# Designing a minibinder against NapD

The target was the chaperone NapD from Desulfobulbaceae.

Target sequence: MLVASGYVEVNEESELEQVKATLEADNIEVTEAQGVKIVFLIERDRAGEVKAALDGLKDIPGVRTVYLAYYSLECSDQEKDELLA

Starting minibinder: MKREEIIAKAIKEAKEFLNNGKNMTIKAEITINGEEYVHEVPYKKDGDGDDEEANEEAQEEIFEIVEEAEEIIENQ

Backbone model:
């Protein structure tokens, strides 16, 4: 299981709802919003999927900046099997 | 660590990161079969920089570390 979290900065508060909707449509959880900043959480099975999701954030209309804060890779015997599949 | 605990920590770390504009590090926690490895990638500016660009460079370092860990798992 791989988890990445951080926040995005939107250009204006008026774009916040559209950016939140786009994140949720891409299976990226919005956990909190503070002004023009949106805390996101990405959970994926593969490192390449997390990278693709993070890279895609920069292309969302209304997103000014993407900041990564935290990354977790947890592999147990069960998650190892899923990762290798 | 349980999935819910990892998610709660990720949200906590992101909130602290959002509120702490001057001491920015990206934390990578890698756990393989119960062994924890913690790596912190600082992206402090020398006073000239663009915080966005520095965070992107630190992201690349994090991805390299994570990809190496994934390869180790695949080669077991």
């Amino acid at each position: 299981m791989l988890v990445a979290s951080g926040y995005v900065e939107v250009n204006e508060e008026s774009e916040l709802e559209q950016v939140k909707a786009t994140l949720e449509a891409d299976n990226i959880e919005v956990t909190e919003a503070q002004g023009v900043k949106i805390v996101f959480l990405i959970e994926r099975d593969r490192a390449g999927e997390v990278k693709a999701a993070l890279d895609g954030l920069k292309d969302i209309p209304g997103v000014r900046t993407v900041y990564l804060a935290y990354y977790s890779l947890e592999c147990s015997d069960q998650e190892k099997d899923e990762l290798l599949a | 660590m349980k999935r819910e605990e990892i998610i709660a920590k990720a949200i906590k770390e992101a909130k602290e990161f959002l509120n702490n504009g001057k001491n920015m590090t990206i934390k990578a926690e890698i756990t393989i079969n119960g062994e924890e490895y913690v790596h912190e990638v600082p992206y402090k500016k020398d006073g000239d920089g663009d915080d966005e660009e520095a965070n992107e460079e630190a992201q690349e370092e994090i991805f390299e570390i994570v990809e190496e860990a994934e390869e180790i798992i695949e080669n077991q």

All structures and binding effects described here were inferred by computation, not observed in experiments.

## Contacts of the two helices

The first mutant was p.Ile6Glu/p.Glu52His. In the binder's first helix, Ile6 lay against target Met1, Val3 and Glu74; in its second, Glu52 met target Thr65. The mutant scored below the parent sequence and was dropped. Glu6 hydrogen-bonded to target Ser72 but brought negative charge near target Glu74, a possible repulsion. His52 added contact with target Tyr67.

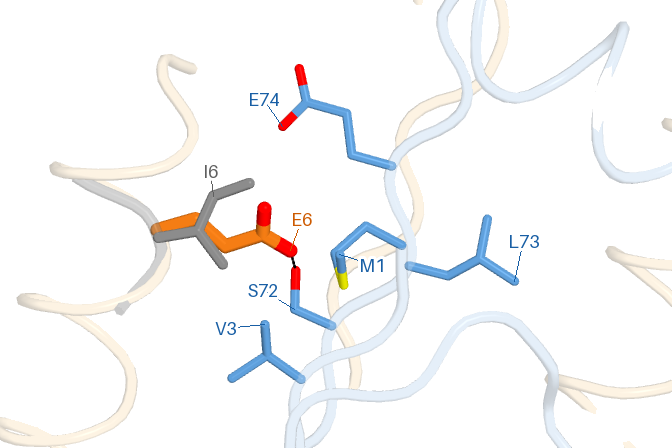
The p.Ile6Glu change near target Met1, Val3, Ser72 and Glu74, with the old side chain gray, the new one orange and target residues blue. The close-ups each come from a single predicted structure, whose polar contacts are dashed; the text goes by what most predictions agree on, which may be fewer bonds.

The changes p.Glu67Val/p.Glu74Asp altered the second helix, where Glu67 grazed target Lys51 and Glu74 formed a salt bridge with target Arg46. The prediction was essentially unchanged, so the parent sequence stayed. Val67 remained peripheral, and Asp74 kept the bridge, suggesting that either acid could serve.

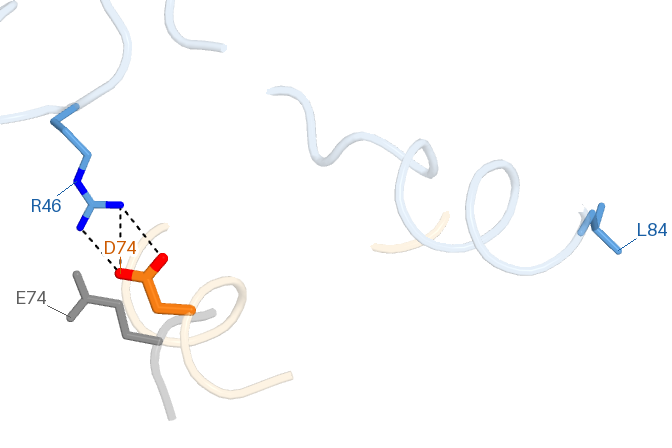
The p.Glu74Asp change with target Arg46 and Leu84.

In p.Arg3Met/p.Gln59Asn, the replaced arginine had touched target Met1 and paired with target Glu43, while the glutamine had met target Leu68. This mutant came out behind in the prediction and was discarded. Asn59 still reached Leu68, but Met3 offered Glu43 no polar partner, a plausible cost.

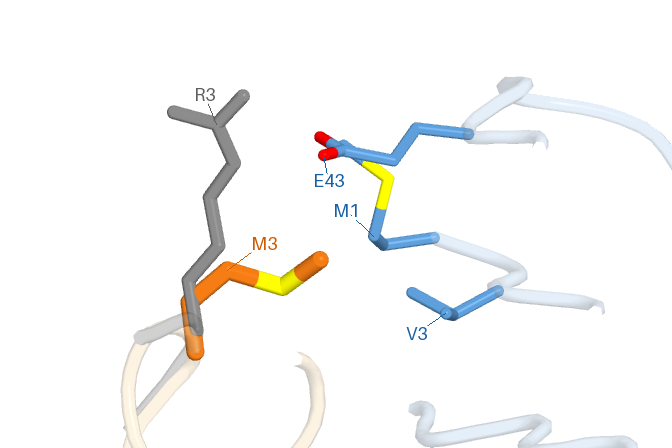
The p.Arg3Met change with target Met1, Val3 and Glu43.

Next came p.Ile11Thr/p.Asn19Thr/p.Ile32Val. Ile11 rested on target Thr31, Asn19 skimmed target Gln34, and Ile32 had no lasting target contact. Binding was predicted to be weaker, and the changes were left out. Thr11 still met target Thr31, though perhaps burying less nonpolar surface; Thr19 and Val32 contributed little contact.

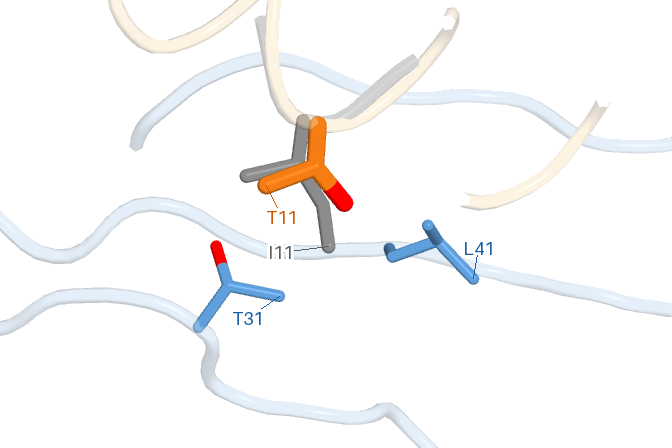
The p.Ile11Thr change with target Thr31 and Leu41.

The mutant p.Ile7Leu/p.Val66Ile/p.Glu70Asp involved Ile7, against target Leu41; Val66, against target Tyr71; and Glu70, which bonded to target Arg46 and the Ala47 backbone. It scored level with the parent sequence and was not adopted. These conservative replacements kept those interactions. Leu7 also reached target Val3 and Ile66 target Leu73, but losses elsewhere may have offset them.

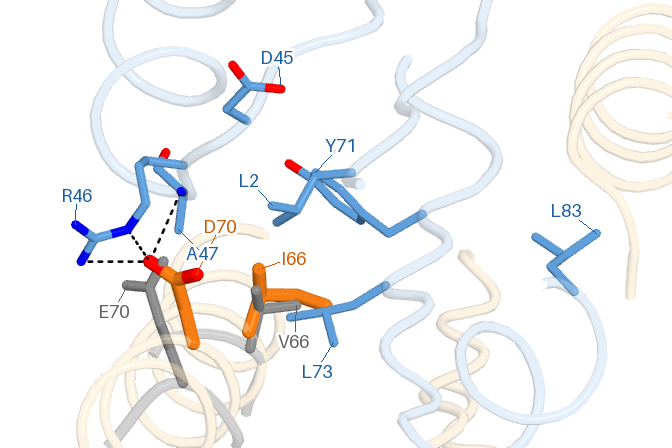
The p.Glu70Asp and p.Val66Ile changes with target Arg46, Ala47, Tyr71 and Leu73.

With p.Ala10Met/p.Asn55Gln/p.Phe63Met, both helices changed. Ala10 touched target Tyr70 and hydrogen-bonded through its backbone to target Ser5. Asn55 met target Tyr67 and the Leu68 backbone, and Phe63 covered target Lys51, Leu54 and Tyr71. The mutant scored far below the parent sequence and was rejected. Met10 made new contacts, but binder Ile6 and Ala14 lost some, suggesting that its bulk displaced the helix. Gln55 also lost the Leu68 hydrogen bond, and Met63 the Leu54 contact.

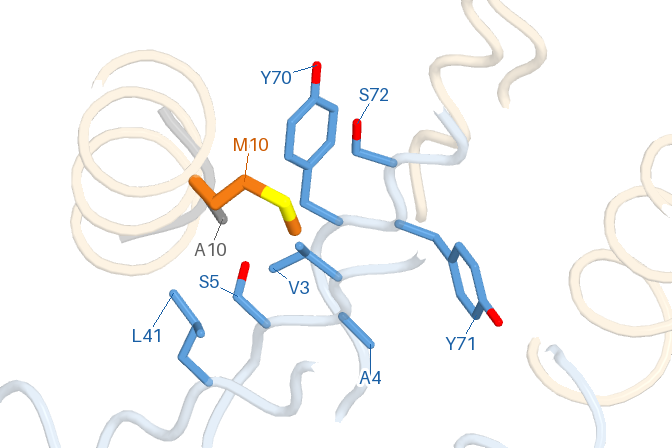
The p.Ala10Met change with target Val3, Ser5, Tyr70 and Ser72.

## The first helix and the paired strand

The changes p.Leu18Met/p.Lys27Arg followed. Leu18 touched target Tyr7 and Lys37. Lys27, in the binder's first strand, lay against target Tyr70 and paired backbone to backbone with target Ala69 and Tyr71. This mutant was predicted to bind more tightly and became the parent sequence. Arg27 preserved the pairing, while the longer, flexible Met18 also reached target Val39. That hydrophobic contact may have helped, although neither change was tested alone.

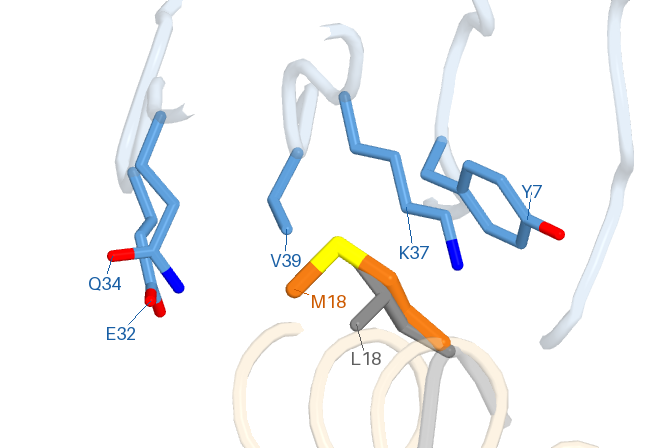
The p.Leu18Met change with target Tyr7, Lys37 and Val39.

Two loop residues changed in p.Met1Ile/p.Met24Lys: binder Met1, which only brushed target Glu74, and Met24, which had no persistent target contact. The mutant came out behind in the prediction and was set aside. Neither new residue engaged the target, and the contacts did not explain the decline.

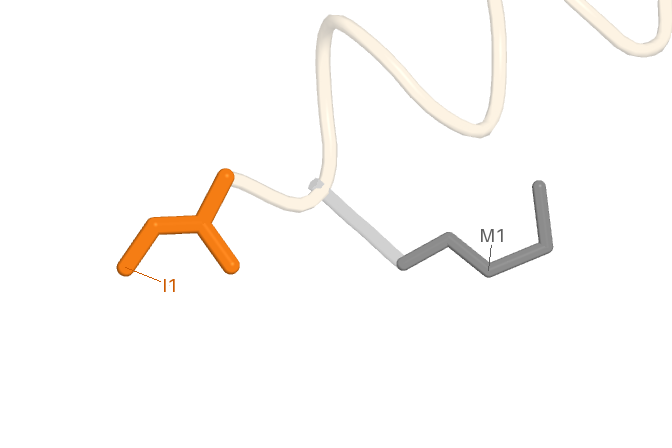
The p.Met1Ile change, with the old binder overlaid on the new pose and no target residue near enough to draw.

The mutant p.Arg3Leu/p.Ala10Gln revisited Arg3, the partner of target Glu43, and Ala10, beside target Ser5 and Tyr70. It scored below the parent sequence, which was retained. Leu3 could not form the salt bridge. Gln10 gained a hydrogen bond to the target Val3 backbone, but binder Ile6 again lost target Met1. Lost polarity, crowding or both could have been responsible.

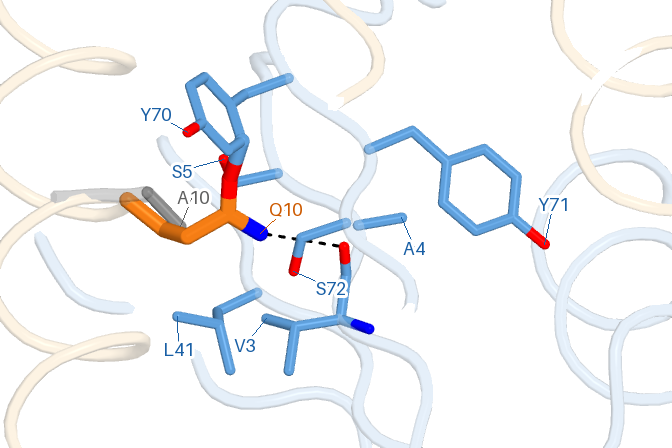
The p.Ala10Gln change with target Val3, Ser5 and Tyr70.

In p.Phe17Met/p.Glu29Pro, the original phenylalanine contacted target Tyr7, Tyr67 and Ala69. Glu29 hydrogen-bonded to target Tyr70 and paired with the Tyr71 and Leu73 backbones. Predicted binding held steady, and neither change was kept. Met17 traded Tyr67 for target Leu68. Pro29, lacking an amide hydrogen, lost the Tyr71 pairing and also the Tyr70 hydrogen bond; new contact with target Ser72 may have compensated.

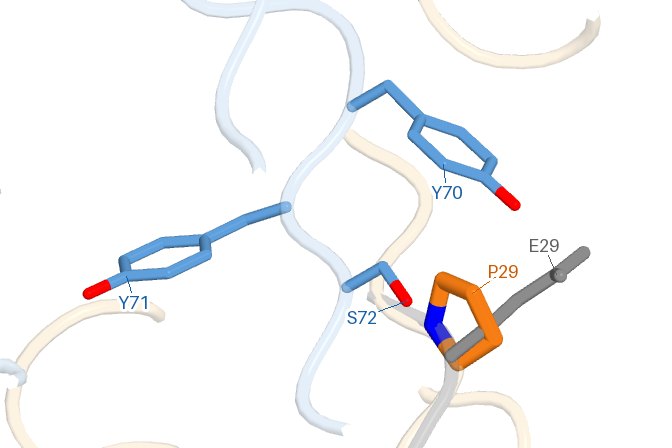
The p.Glu29Pro change with target Tyr70, Tyr71 and Ser72.

The pair p.Arg3His/p.Ala28Val replaced the arginine bridging to target Glu43 and a strand alanine that scarcely reached target Tyr71. The mutant tied with the parent sequence in the prediction and went no further. Val28 made fuller contact with Tyr71. Unlike methionine or leucine, His3 hydrogen-bonded to Glu43, suggesting that a polar partner could suffice without a salt bridge.

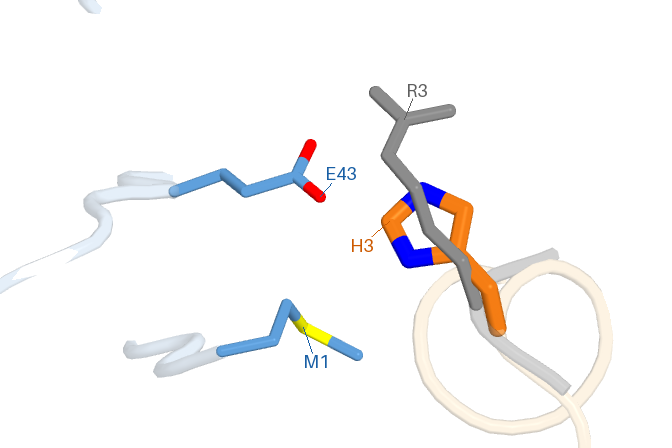
The p.Arg3His change with target Met1 and Glu43.

## Around target Tyr67 and Tyr70

The mutant p.Phe17Met/p.Tyr43Phe altered Phe17, against target Tyr7, Tyr67 and Ala69, and the loop residue Tyr43, also against target Tyr67. It scored about the same as the parent sequence and was not retained. Met17 again shifted toward target Leu68, while Phe43 only grazed Tyr67. Methionine seemed an adequate nonpolar substitute for the ring at position 17.

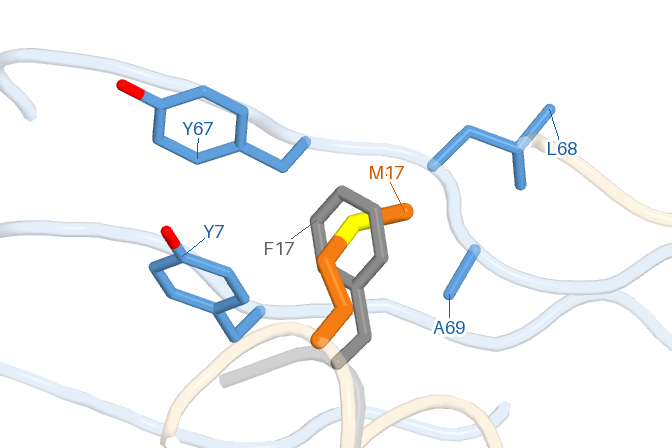
The p.Phe17Met change with target Tyr7, Tyr67, Leu68 and Ala69.

In p.Glu13Ile/p.Phe17Met, that same change accompanied replacement of Glu13, which lay against target Tyr70. The mutant came out ahead in the prediction and became the parent sequence. Ile13 touched target Ala69 as well as Tyr70, Met17 kept the phenylalanine's partners, and binder Met24 gained contact with target Tyr7. Because Met17 had appeared in neutral mutants, removing charge from this nonpolar patch was a likely contributor, though the changes may have cooperated.

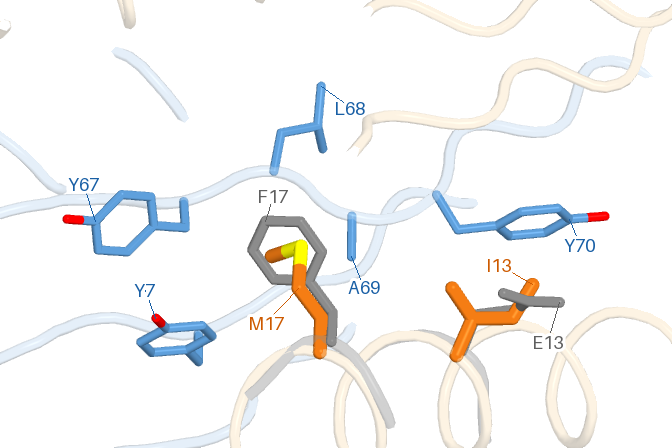
The p.Phe17Met and p.Glu13Ile changes with target Tyr7, Tyr67, Ala69 and Tyr70.

Then came p.Ile13Leu/p.Ala28Ser/p.Tyr43Pro. Ile13 met target Ala69 and Tyr70, and Ala28 skimmed target Tyr71. Tyr43 now touched target Tyr67 and Leu68 and hydrogen-bonded to the latter's backbone. The mutant was predicted to bind more weakly and was abandoned. Leu13 lost Ala69, Ser28 stayed marginal, and Pro43 left the interface, perhaps the costliest loss.

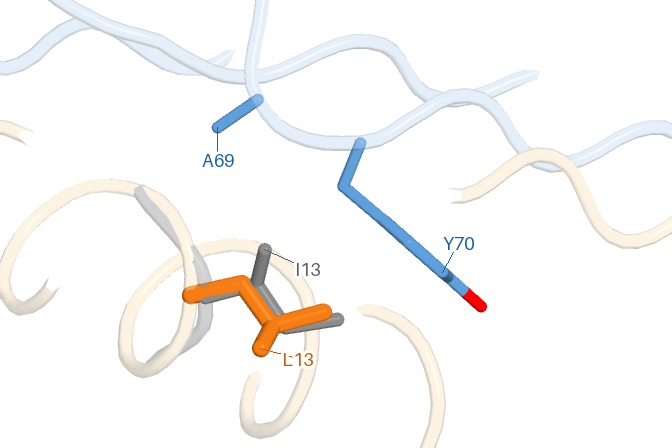
The p.Ile13Leu change with target Ala69 and Tyr70.

The changes p.Ile13Gln/p.Lys15Arg affected Ile13, against target Ala69 and Tyr70, and Lys15, which touched target Val39 and formed a salt bridge with target Glu32. The prediction hardly moved, and the parent sequence stood. Arg15 kept the bridge, while Gln13 touched only Tyr70. The Ala69 contact therefore seemed dispensable, and an uncharged polar residue acceptable at position 13.

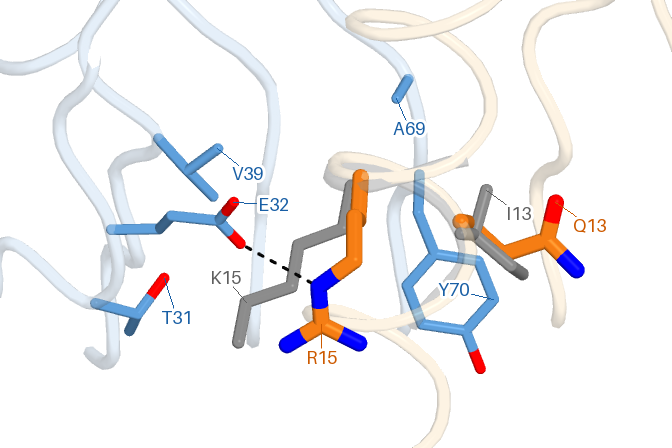
The p.Lys15Arg and p.Ile13Gln changes with target Glu32, Val39, Ala69 and Tyr70.

## Across the helical faces

In p.Met18Lys/p.Tyr43His/p.Ala69Pro, the outgoing methionine contacted target Tyr7, Lys37 and Val39, the tyrosine engaged target Tyr67 and Leu68, and the alanine brushed target Leu73. This mutant scored below the parent sequence and was dropped. Lys18 gained a salt bridge with target Glu32, but His43 lost the Leu68 hydrogen bond. Pro69 reached target Lys80 and Leu84, yet may have strained the second helix.

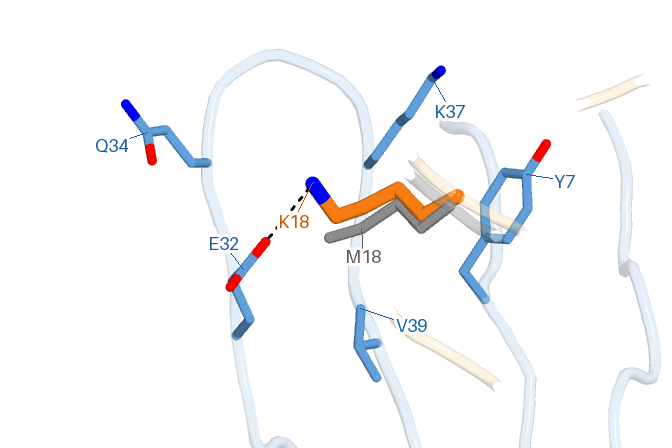
The p.Met18Lys change with target Tyr7, Glu32, Lys37 and Val39.

The mutant p.Ala10Lys/p.Ala14Ile/p.Thr31Tyr enlarged three residues. Ala10 sat by target Ser5 and Tyr70, Ala14 by target Ser5 and Gly6, and Thr31 paired with the target Leu73 backbone and touched Glu74. It came out far behind in the prediction and was discarded. Tyr31 kept its contacts, but Lys10 lost the hydrogen bond to Ser5, and Ile14 exchanged Ser5 for target Val39. Binder Arg3 and Ile6 also lost contacts, again suggesting that bulk had displaced the first helix.

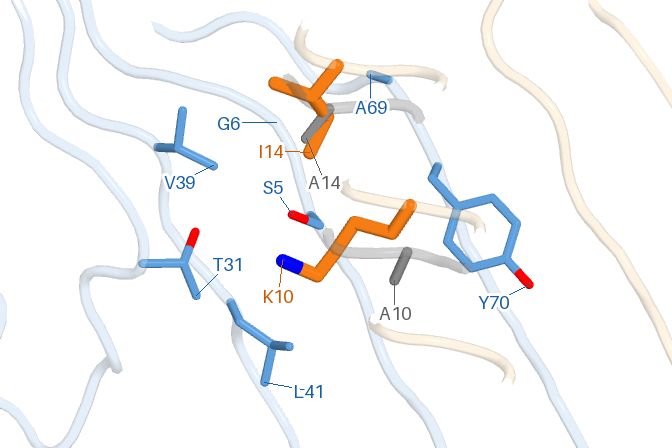
The p.Ala14Ile and p.Ala10Lys changes with target Ser5, Gly6, Val39 and Tyr70.

In p.Met1Ser/p.Phe63Ile/p.Glu74Asp, binder Met1 had hydrogen-bonded through its backbone to target Glu74, Phe63 had covered target Lys51, Leu54 and Tyr71, and binder Glu74 had paired with target Arg46. Predicted to bind more tightly, this mutant replaced the parent sequence. Ser1 made no lasting contact, though binder Lys2 now met target Glu74. Asp74 kept its bridge. Ile63 gave up Tyr71 but, unlike Met63, retained Leu54. A better fit there was possible, but the contacts did not single out a cause.

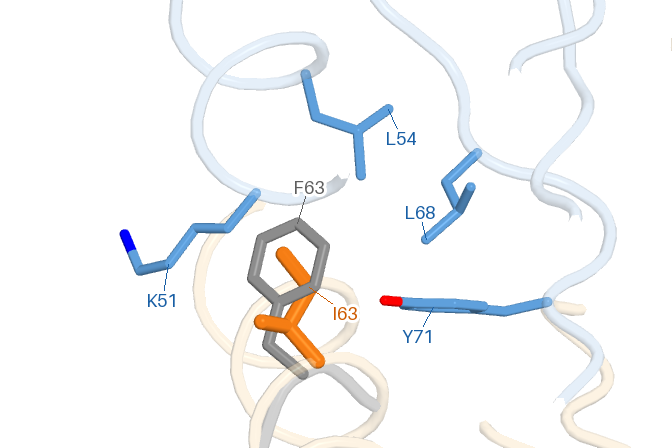
The p.Phe63Ile change with target Lys51, Leu54, Leu68 and Tyr71.

## What the predictions favor for NapD

The best design carried p.Met1Ser/p.Glu13Ile/p.Phe17Met/p.Leu18Met/p.Lys27Arg/p.Phe63Ile/p.Glu74Asp. It scored far above the starting design, with a confidently predicted interface.

Final sequence: SKREEIIAKAIKIAKEMMNNGKNMTIRAEITINGEEYVHEVPYKKDGDGDDEEANEEAQEEIIEIVEEAEEIIDNQ

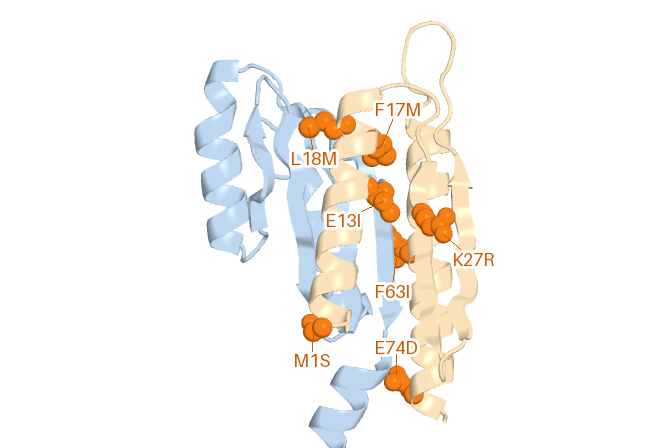
The final complex, with the target pale blue, the binder pale orange and side chains differing from the start as orange spheres.

Because changes came in groups, preferences at single positions remained inferences. The predictions favored a binder strand, through positions 27, 29 and 31, paired with the backbone of target Ala69, Tyr71 and Leu73. Beside it, the first helix fared best with small alanines at 10 and 14, nonpolar residues at 6, 7 and 11, an uncharged residue at 13, and methionines at 17 and 18 near target Tyr7. Binder Tyr43 supplied contact with target Tyr67 and Leu68, and Ile63 with target Lys51 and Leu54.

Polar partners completed the favored interface: arginine or histidine at 3 for target Glu43, a basic residue at 15 for target Glu32, and acids at 70 and 74 for target Arg46. The predictions argued against bulk at 10, an acid at 6, purely nonpolar residues at 3, and proline or histidine at 43, even when a mutant gained other contacts.